Researcher: This site asks a binder to cover oily, aromatic surfaces while also satisfying the charged side chains beside them. The target is an N-acetyltransferase domain-containing protein from Hyphomicrobiales, and the binder is a nanobody.

The target sequence is: MIASSPRLIFEAMETRHAPHFYALNNDPQVMQYFPSTLDHAATDAFIARVMAHRAAHGFGLETVFLADTGAFAGFICLLTADFAAPFTPAVEIGWRLMPQVWGRGLAPEGARAALAFGFGELGLEEIVSFTAKSNIASIRVMQKIGMHHRPEDDFDHPALAAGDRLRRHVLYRMRAADFENFSHINET

The starting nanobody is: EVQLVESGGGLVQPGGSLRLSCAASGRTLSDFNVGWYRQAPGKGRELVAGIFRRDSAIGYADSVKGRFTISRDNAKNTLYLQMNSLRPEDTAVYYCAFFPSIGLISLFVPSDYWGQGTLVTVSS

Predicted complex (target, then binder):
């Protein structure tokens, strides 16, 4: 489990969280870098897959609440990336937060907690993150948490057709040694 | 087109056993992450057990650990759930599910494959 951060409380995703994910996945602003919003059935399937991942691997998607109010804020995750690409198999870090909490540095805060868990407790050697090239906000989060990008690592998302507006993705990486160096620098 | 057909449900007394089967057609079982889920009346669909394609890692819900065993037979293209020491709280419709991907990429490919379900009733 990801350790609490100053403003965020993490819980393993469970079926009782479904109403929160119905709201998150039906929000067009949240889902603008995905092909469409999800209905209840598609969201239930997503929850089922993520719960199966945790049952098998011991980590997965964490439902995120604000520490001060208890309000649902979104999710932070470490999940296996198992589609066919040059960088897979890999462990990806991802996030999606409710619009109400954007612009407060909460995604970087939650992502740093997830990286600490992934590199520390899980002993991972590398964590990746990727998104549509147009998703500037998520790219900024990747940069703020110390992940690195090389233009030669850009890829076309295999699930999207040629010409799709979301097809081109950027790939950010972080190795365990990079995380240790980044954390030392930011302690000052 | 992928089709999943569950079978083996029924009425059983507490402490009894059942074996559920999920026959797949249209695609090869080994191409998927696979699992059994259940839905009791008035509740959401919950995980029972899963097998991950790449590393064959197996996960069970805590409520079924030690009592249920998930397995697959690639030659028969069939997923199984052996259910032992059944309890009244195991009463549910049981679904098999095949997932082509499990990461956040799954938000780009929303189609998982689900069966229609098989009812298991545990009562005296």
């Amino acid at each position: 489990m990801i350790a609490s951060s100053p403003r965020l409380i993490f819980e393993a995703m469970e079926t009782r969280h479904a109403p929160h994910f119905y709201a998150l996945n039906n929000d067009p602003q949240v889902m603008q870098y995905f092909p469409s919003t999800l209905d209840h059935a598609a969201t239930d399937a997503f929850i089922a897959r993520v719960m199966a991942h945790r049952a098998a691997h011991g980590f997965g998607l964490e439902t995120v609440f604000l520490a001060d109010t208890g309000a649902f804020a979104g999710f932070i995750c470490l999940l296996t990336a198992d589609f066919a690409a040059p960088f897979t198999p890999a462990v990806e870090i991802g996030w999606r937060l409710m619009p109400q909490v954007w612009g407060r540095g909460l995604a970087p805060e939650g992502a740093r907690a997830a990286l600490a868990f992934g590199f520390g407790e899980l002993g991972l050697e590398e964590i990746v993150s990727f998104t549509a090239k147009s998703n500037i906000a998520s790219i900024r989060v990747m940069q703020k948490i110390g992940m690195h990008h090389r233009p030669e690592d850009d890829f076309d998302h295999p699930a999207l057709a040629a010409g799709d507006r979301l097809r081109r993705h950027v790939l950010y990486r972080m190795r365990a040694a990079d995380f240790e160096n980044f954390s030392h620098i930011n302690e000052t | 087109e992928v089709q999943l057909v569950e079978s083996g449900g029924g009425l059983v007394q507490p402490g009894g056993s059942l074996r559920l089967s999920c026959a797949a057609s249209g695609r090869t079982l080994s191409d998927f992450n696979v699992g059994w889920y259940r839905q009791a009346p008035g509740k959401g669909r919950e995980l029972v057990a899963g097998i991950f394609r790449r590393d064959s890692a197996i996960g069970y819900a805590d409520s079924v650990k030690g009592r249920f065993t998930i397995s697959r037979d690639n030659a028969k293209n069939t997923l199984y759930l052996q259910m032992n020491s059944l309890r009244p709280e195991d009463t549910a419709v049981y679904y098999c599910a095949f997932f082509p991907s499990i990461g956040l990429i799954s938000l780009f490919v929303p189609s998982d494959y689900w069966g229609q379900g098989t009812l298991v009733t545990v009562s005296s």

Modeller: Every structure and outcome here is computed by a prediction model, with no binding measurements behind it. Numbering runs sequentially along each chain, without an antibody scheme. At the start, the binder's CDR2 loop meets a target helix around H53 and a target loop around D82. CDR3 reaches the target's strands and aromatic side chains, and pairs with its R49.

Researcher: The starting design is our reference until a candidate beats it. Is R to G at position 54, with I to N at position 58, better, worse or the same?

Modeller: Far worse, in the prediction. In CDR2, R54 lies against target D82 and P89 and hydrogen-bonds to the D82 backbone, while I58 only grazes target A55 and A56. The candidate cannot be placed reliably, so its contacts are unknown, and neither mutation can be singled out.

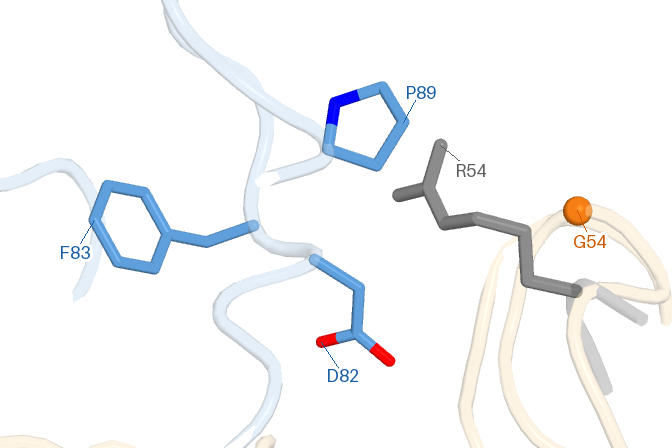
R to G at binder position 54, with the old side chain gray, the new residue orange, and target D82, F83 and P89 blue. These views use one predicted model apiece and draw its polar contacts as dashes; the text follows the consensus of the predictions, so the two can differ.

Researcher: What does I to S at position 58 alone do to target engagement?

Modeller: Much weaker engagement is predicted, with no dependable pose. The isoleucine's marginal contacts do not explain this. It may support the shape of CDR2, which would fit the results with both polar replacements.

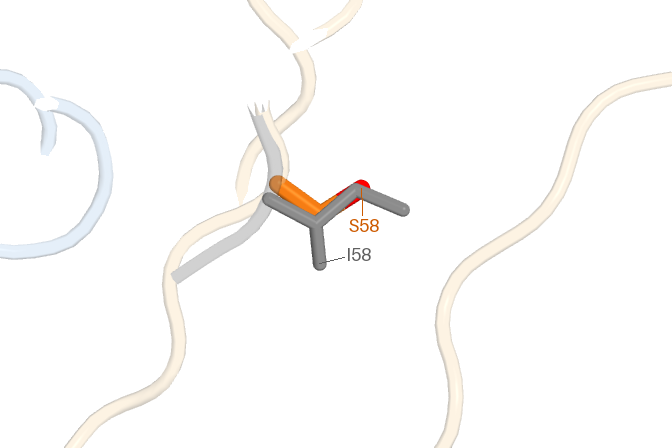
I to S at binder position 58, with no target residue close enough to draw.

Researcher: Does N to R at position 33 weaken or strengthen the grip?

Modeller: It greatly weakens the modelled grip. N33, in CDR1, hydrogen-bonds to target D82. Arginine could in principle pair with that aspartate, but no convincing complex emerges, so perhaps the longer side chain does not fit.

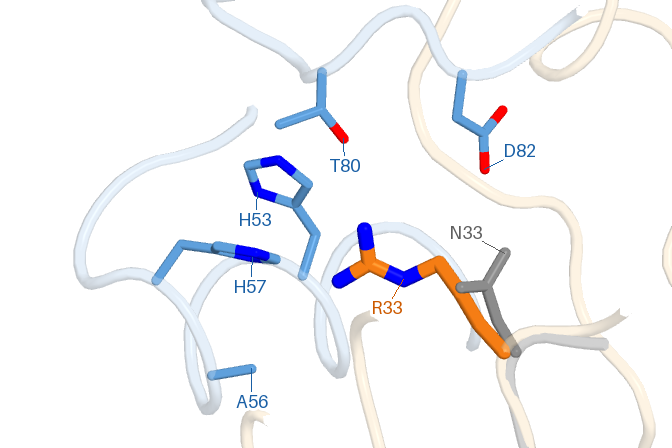
N to R at binder position 33, laid onto the reference pose beside target H53, H57, T80 and D82.

Researcher: Is L to F at position 104 affinity-enhancing, affinity-reducing or affinity-neutral?

Modeller: About neutral in predicted affinity, so the reference stays. In CDR3, L104 nestles against target F46, F75, C77, L79 and E92. Phenylalanine gives up F46 and L79, adds target G94, and keeps the hydrogen bond from its backbone to E92. Binder S106 also loses target R49. The pocket seems to accept either large hydrophobic residue.

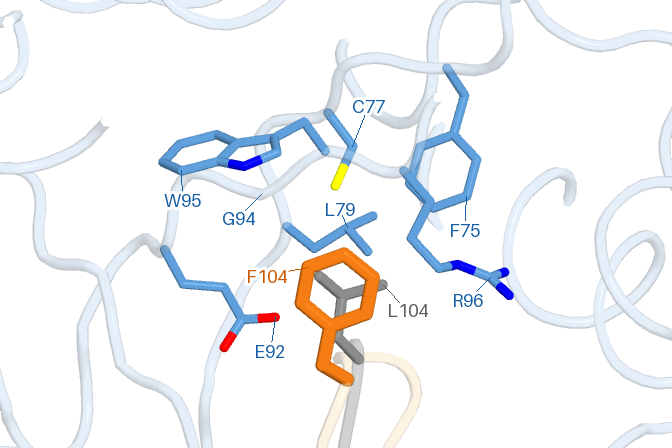
L to F at binder position 104, among target F75, C77, L79, E92 and G94.

Researcher: Is L to V at position 107 better or worse than the reference, or the same?

Modeller: It is predicted to be far worse. This CDR3 leucine rests on target F34 and F46, and with valine the binder's placement becomes uncertain. A shorter side chain, branched nearer the backbone, may fail to reach those rings.

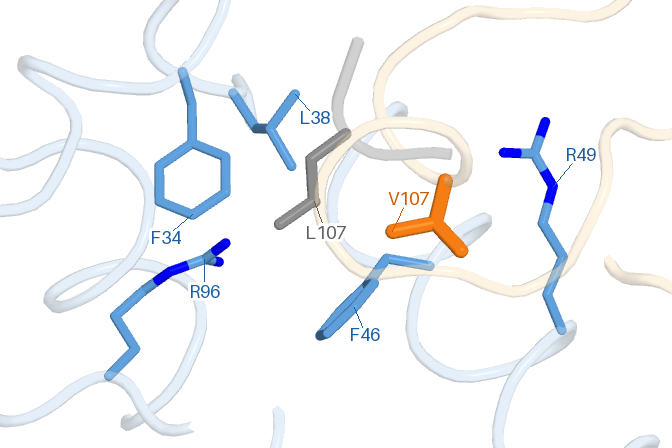
L to V at binder position 107, near target F34, L38, F46 and R49.

Researcher: Predict the consequence of F to L at position 52 with F to D at position 99.

Modeller: Engagement is expected to be much weaker. F52, in CDR2, covers A52, H53, A56 and H57 on the target helix, and F99, in CDR3, lies against target R49. Removing both rings plausibly costs packing, but there is no trustworthy pose to inspect, and the two effects cannot be separated.

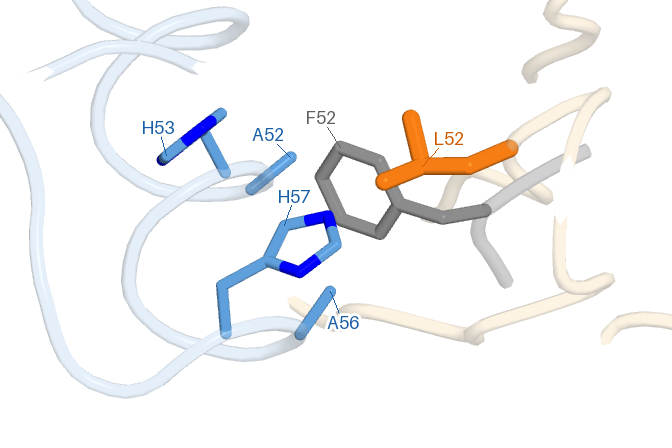
F to L at binder position 52, beside target A52, H53, A56 and H57.

Researcher: Does L to G at position 104 tighten or loosen the hold?

Modeller: It loosens the predicted hold. Glycine has no side chain for the pocket at target F75 and C77, and merely brushes target F34. The pose shifts: binder R54 and S106 lose their hydrogen bonds to target D82 and R49, and binder I105 leaves target F83. Since phenylalanine is tolerated, hydrophobic bulk appears to matter here.

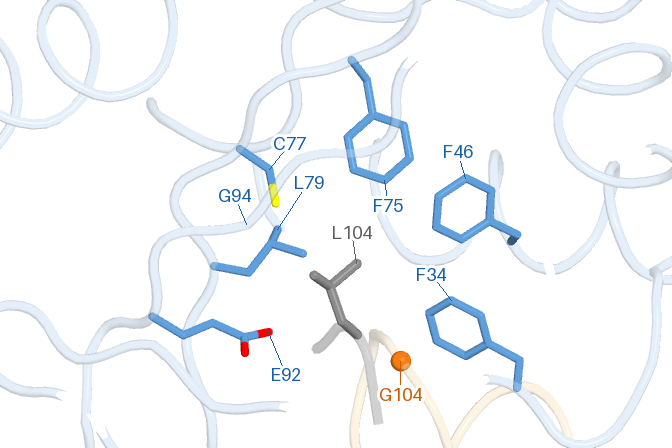
L to G at binder position 104, with target F34, F75, C77 and L79.

Researcher: How would you categorise I to F at position 105?

Modeller: Affinity-enhancing, as computed, and it becomes the reference. The CDR3 isoleucine touches target F83, H157 and P158, whereas phenylalanine sits among target F34, P35, H157, L160 and H169. That ring-rich patch probably suits an aromatic partner. Nearby, binder S101 gains target F83, and the backbone of binder I102 bonds to target D82. In exchange, binder R54 loses its bond to D82, and binder L104 loses target F46 and L79.

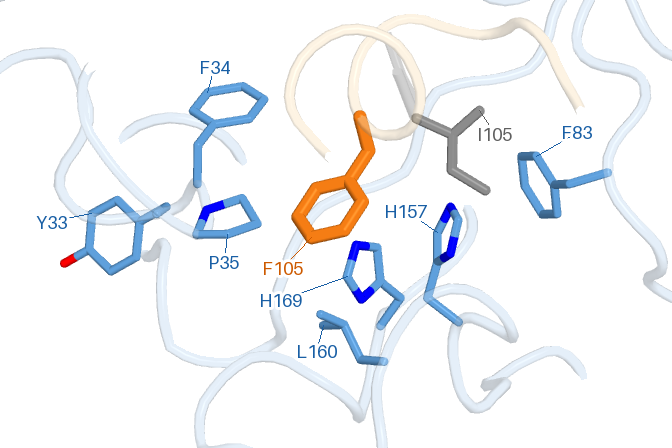
I to F at binder position 105, among target F34, P35, H157, L160 and H169.

Researcher: With F105 carried forward, how does S to R at position 101 plus D to P at position 112 compare?

Modeller: Far worse, by the prediction. Both lie in CDR3. Arginine keeps serine's contact with target F83 and adds target D82. Proline touches target A45 but gives up aspartate's salt bridge to target R49. Losing that charge pair is a plausible cause, though neither mutation is tested alone.

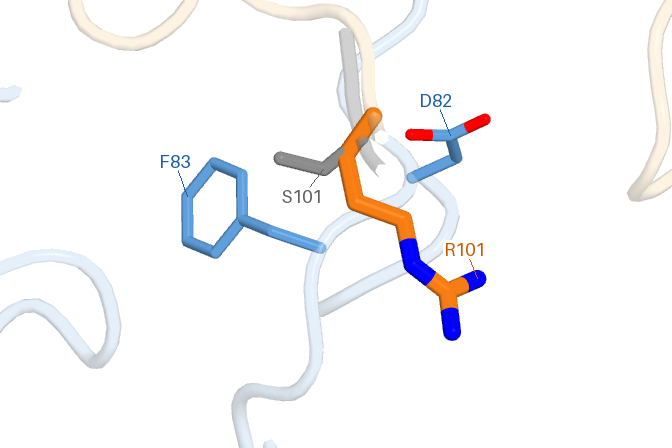
S to R at binder position 101, beside target D82 and F83.

Researcher: What follows for engagement from I to K at position 102?

Modeller: Much weaker engagement is expected. Like isoleucine, this CDR3 lysine contacts target D82, but their backbone-to-backbone bond goes. It adds hydrogen bonds to target H57 and T80, while binder D55 and A57 lose H57. The new bonds may come at the expense of CDR2's seat on the helix.

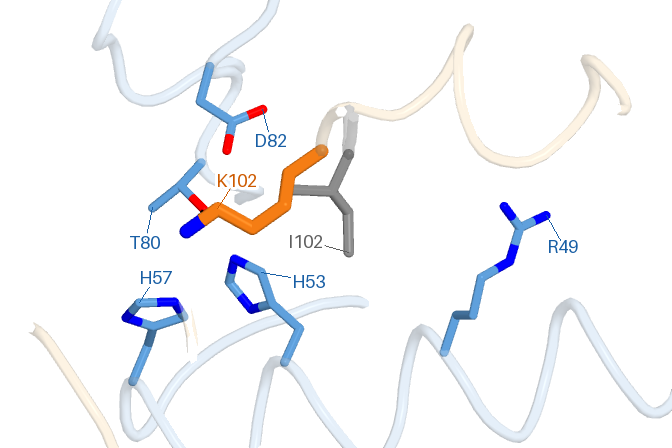
I to K at binder position 102, near target H53, H57, T80 and D82.

Researcher: Does F to I at position 52 strengthen or weaken the grip?

Modeller: It weakens the predicted grip sharply. Isoleucine keeps target A56 and H57 but loses target A52 and H53. Binder N33 loses its bond to target D82, and binder D55 and A57 lose H57, although framework L47 gains target M51. The broad ring probably seats this whole region, consistent with the earlier candidate carrying leucine here.

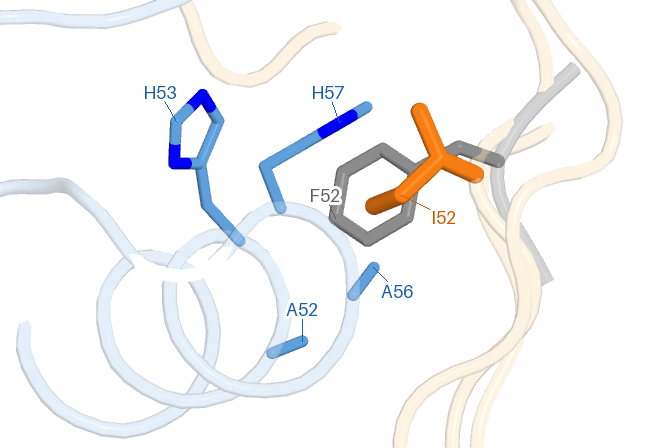
F to I at binder position 52, against target A52, H53, A56 and H57.

Researcher: Categorise F to S at position 99 together with I to M at position 102.

Modeller: Affinity-enhancing in the model, so both enter the reference. Serine replaces packing against target R49 with a hydrogen bond. Methionine, flexible and uncharged, keeps the backbone bonds to target D82 and reaches target H53. A backbone bond to R49 passes from binder L107 to S101, and binder L104 regains target L79. Either mutation, or both, could supply the gain.

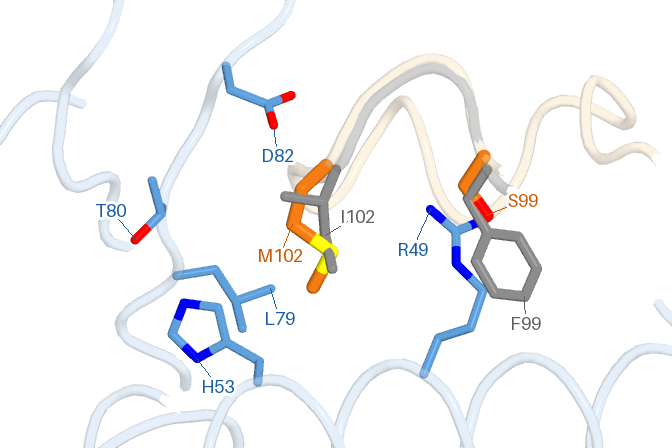
I to M at binder position 102 and F to S at position 99, with target R49, H53 and D82.

Researcher: Is G to A at position 103 better than that reference, worse, or the same?

Modeller: Far worse for predicted binding. This CDR3 glycine bonds backbone to backbone with target T80. Alanine instead touches target A81 and F83. Binder M102 loses its bond to the target D82 backbone, and binder A57 loses target A56. Even a methyl group seems to disturb the close approach of the two backbones.

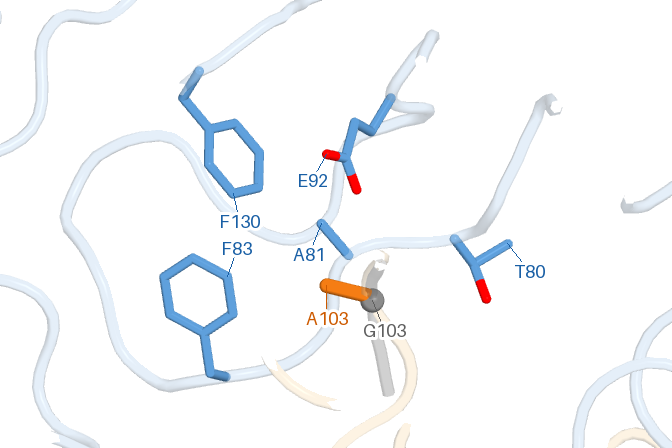
G to A at binder position 103, beside target T80, A81 and F83.

Researcher: Predict the effect of M to I at position 102 with F to L at position 105.

Modeller: Weaker engagement is predicted. Isoleucine preserves the backbone bonds but trades target H53 for packing against target T80 and D82. Leucine holds most of phenylalanine's patch but misses target H169. Binder V109 loses target A159, while binder L104 gains target F34. Shorter reach at either mutated position could be responsible.

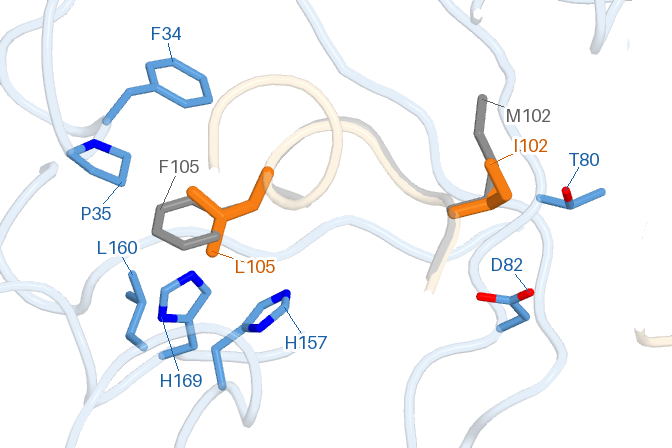
F to L at binder position 105 and M to I at position 102, with target F34, T80, D82 and H169.

Researcher: Does R to T at position 53 weaken or strengthen the hold?

Modeller: It strengthens the modelled hold and joins the reference. The CDR2 arginine forms a salt bridge with target D82 and bonds to its backbone, while threonine makes no lasting target contact. Binder L107 gains target V50, and binder L104 loses target L79. These contacts do not readily explain the improvement.

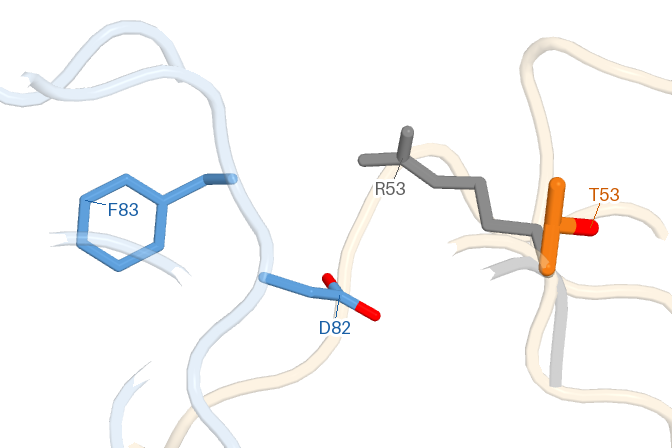
R to T at binder position 53, near target D82 and F83.

Researcher: Which category fits F to L at position 105 with S to Y at position 106?

Modeller: Roughly affinity-neutral, as predicted, so neither is kept. Leucine loses target P35, L166 and H169 and gains target A159. Where the CDR3 serine only skims the surface, tyrosine lies against target F83, H157 and A159, with hydrogen bonds to target R49 and A159. Elsewhere, binder M102 and L104 gain packing, while S99 loses its R49 bond and V109 loses A159. Gains and losses may cancel.

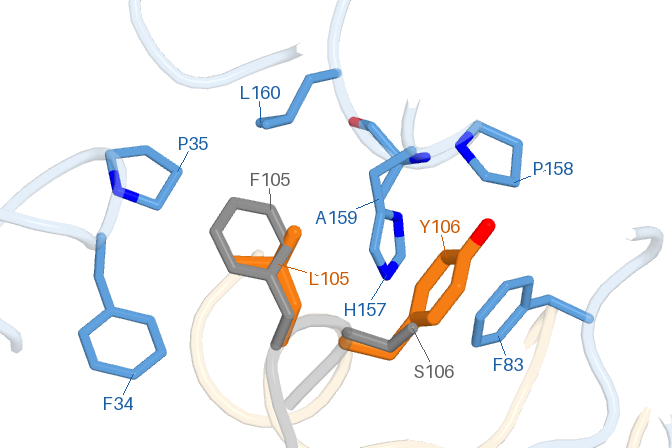
F to L at binder position 105 and S to Y at position 106, with target F34, F83, H157 and A159.

Researcher: Which design comes out best overall?

Modeller: The one carrying R to T at position 53, F to S at position 99, I to M at position 102 and I to F at position 105. It is predicted to be far better than the start, with a confidently modelled interface.

Its sequence is: EVQLVESGGGLVQPGGSLRLSCAASGRTLSDFNVGWYRQAPGKGRELVAGIFTRDSAIGYADSVKGRFTISRDNAKNTLYLQMNSLRPEDTAVYYCAFSPSMGLFSLFVPSDYWGQGTLVTVSS

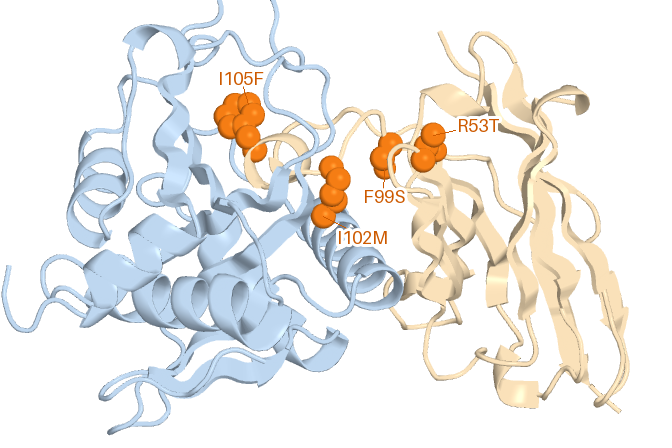
The whole final complex, with the target pale blue, the binder pale orange, and side chains that differ from the start as orange spheres.

Researcher: So what does this target want from a binder?

Modeller: The predictions favor large hydrophobic side chains in CDR3: leucine or phenylalanine at 104 against the target's strands, phenylalanine at 105 among its loop rings, and leucine at 107 against its F46. They favor glycine at binder position 103 and, as a pair, serine at 99 and methionine at 102. Around this core, the preferred design keeps binder F52 on the target helix, N33 bonded to target D82, and D112 paired with target R49, though that pairing is never tested alone. Threonine is preferred to arginine at binder position 53, despite the lost salt bridge.

They argue against shrinking binder residues 52, 104 or 107, enlarging 103, putting long positive side chains at 33 or 102, or making 58 polar, however little it touches the target.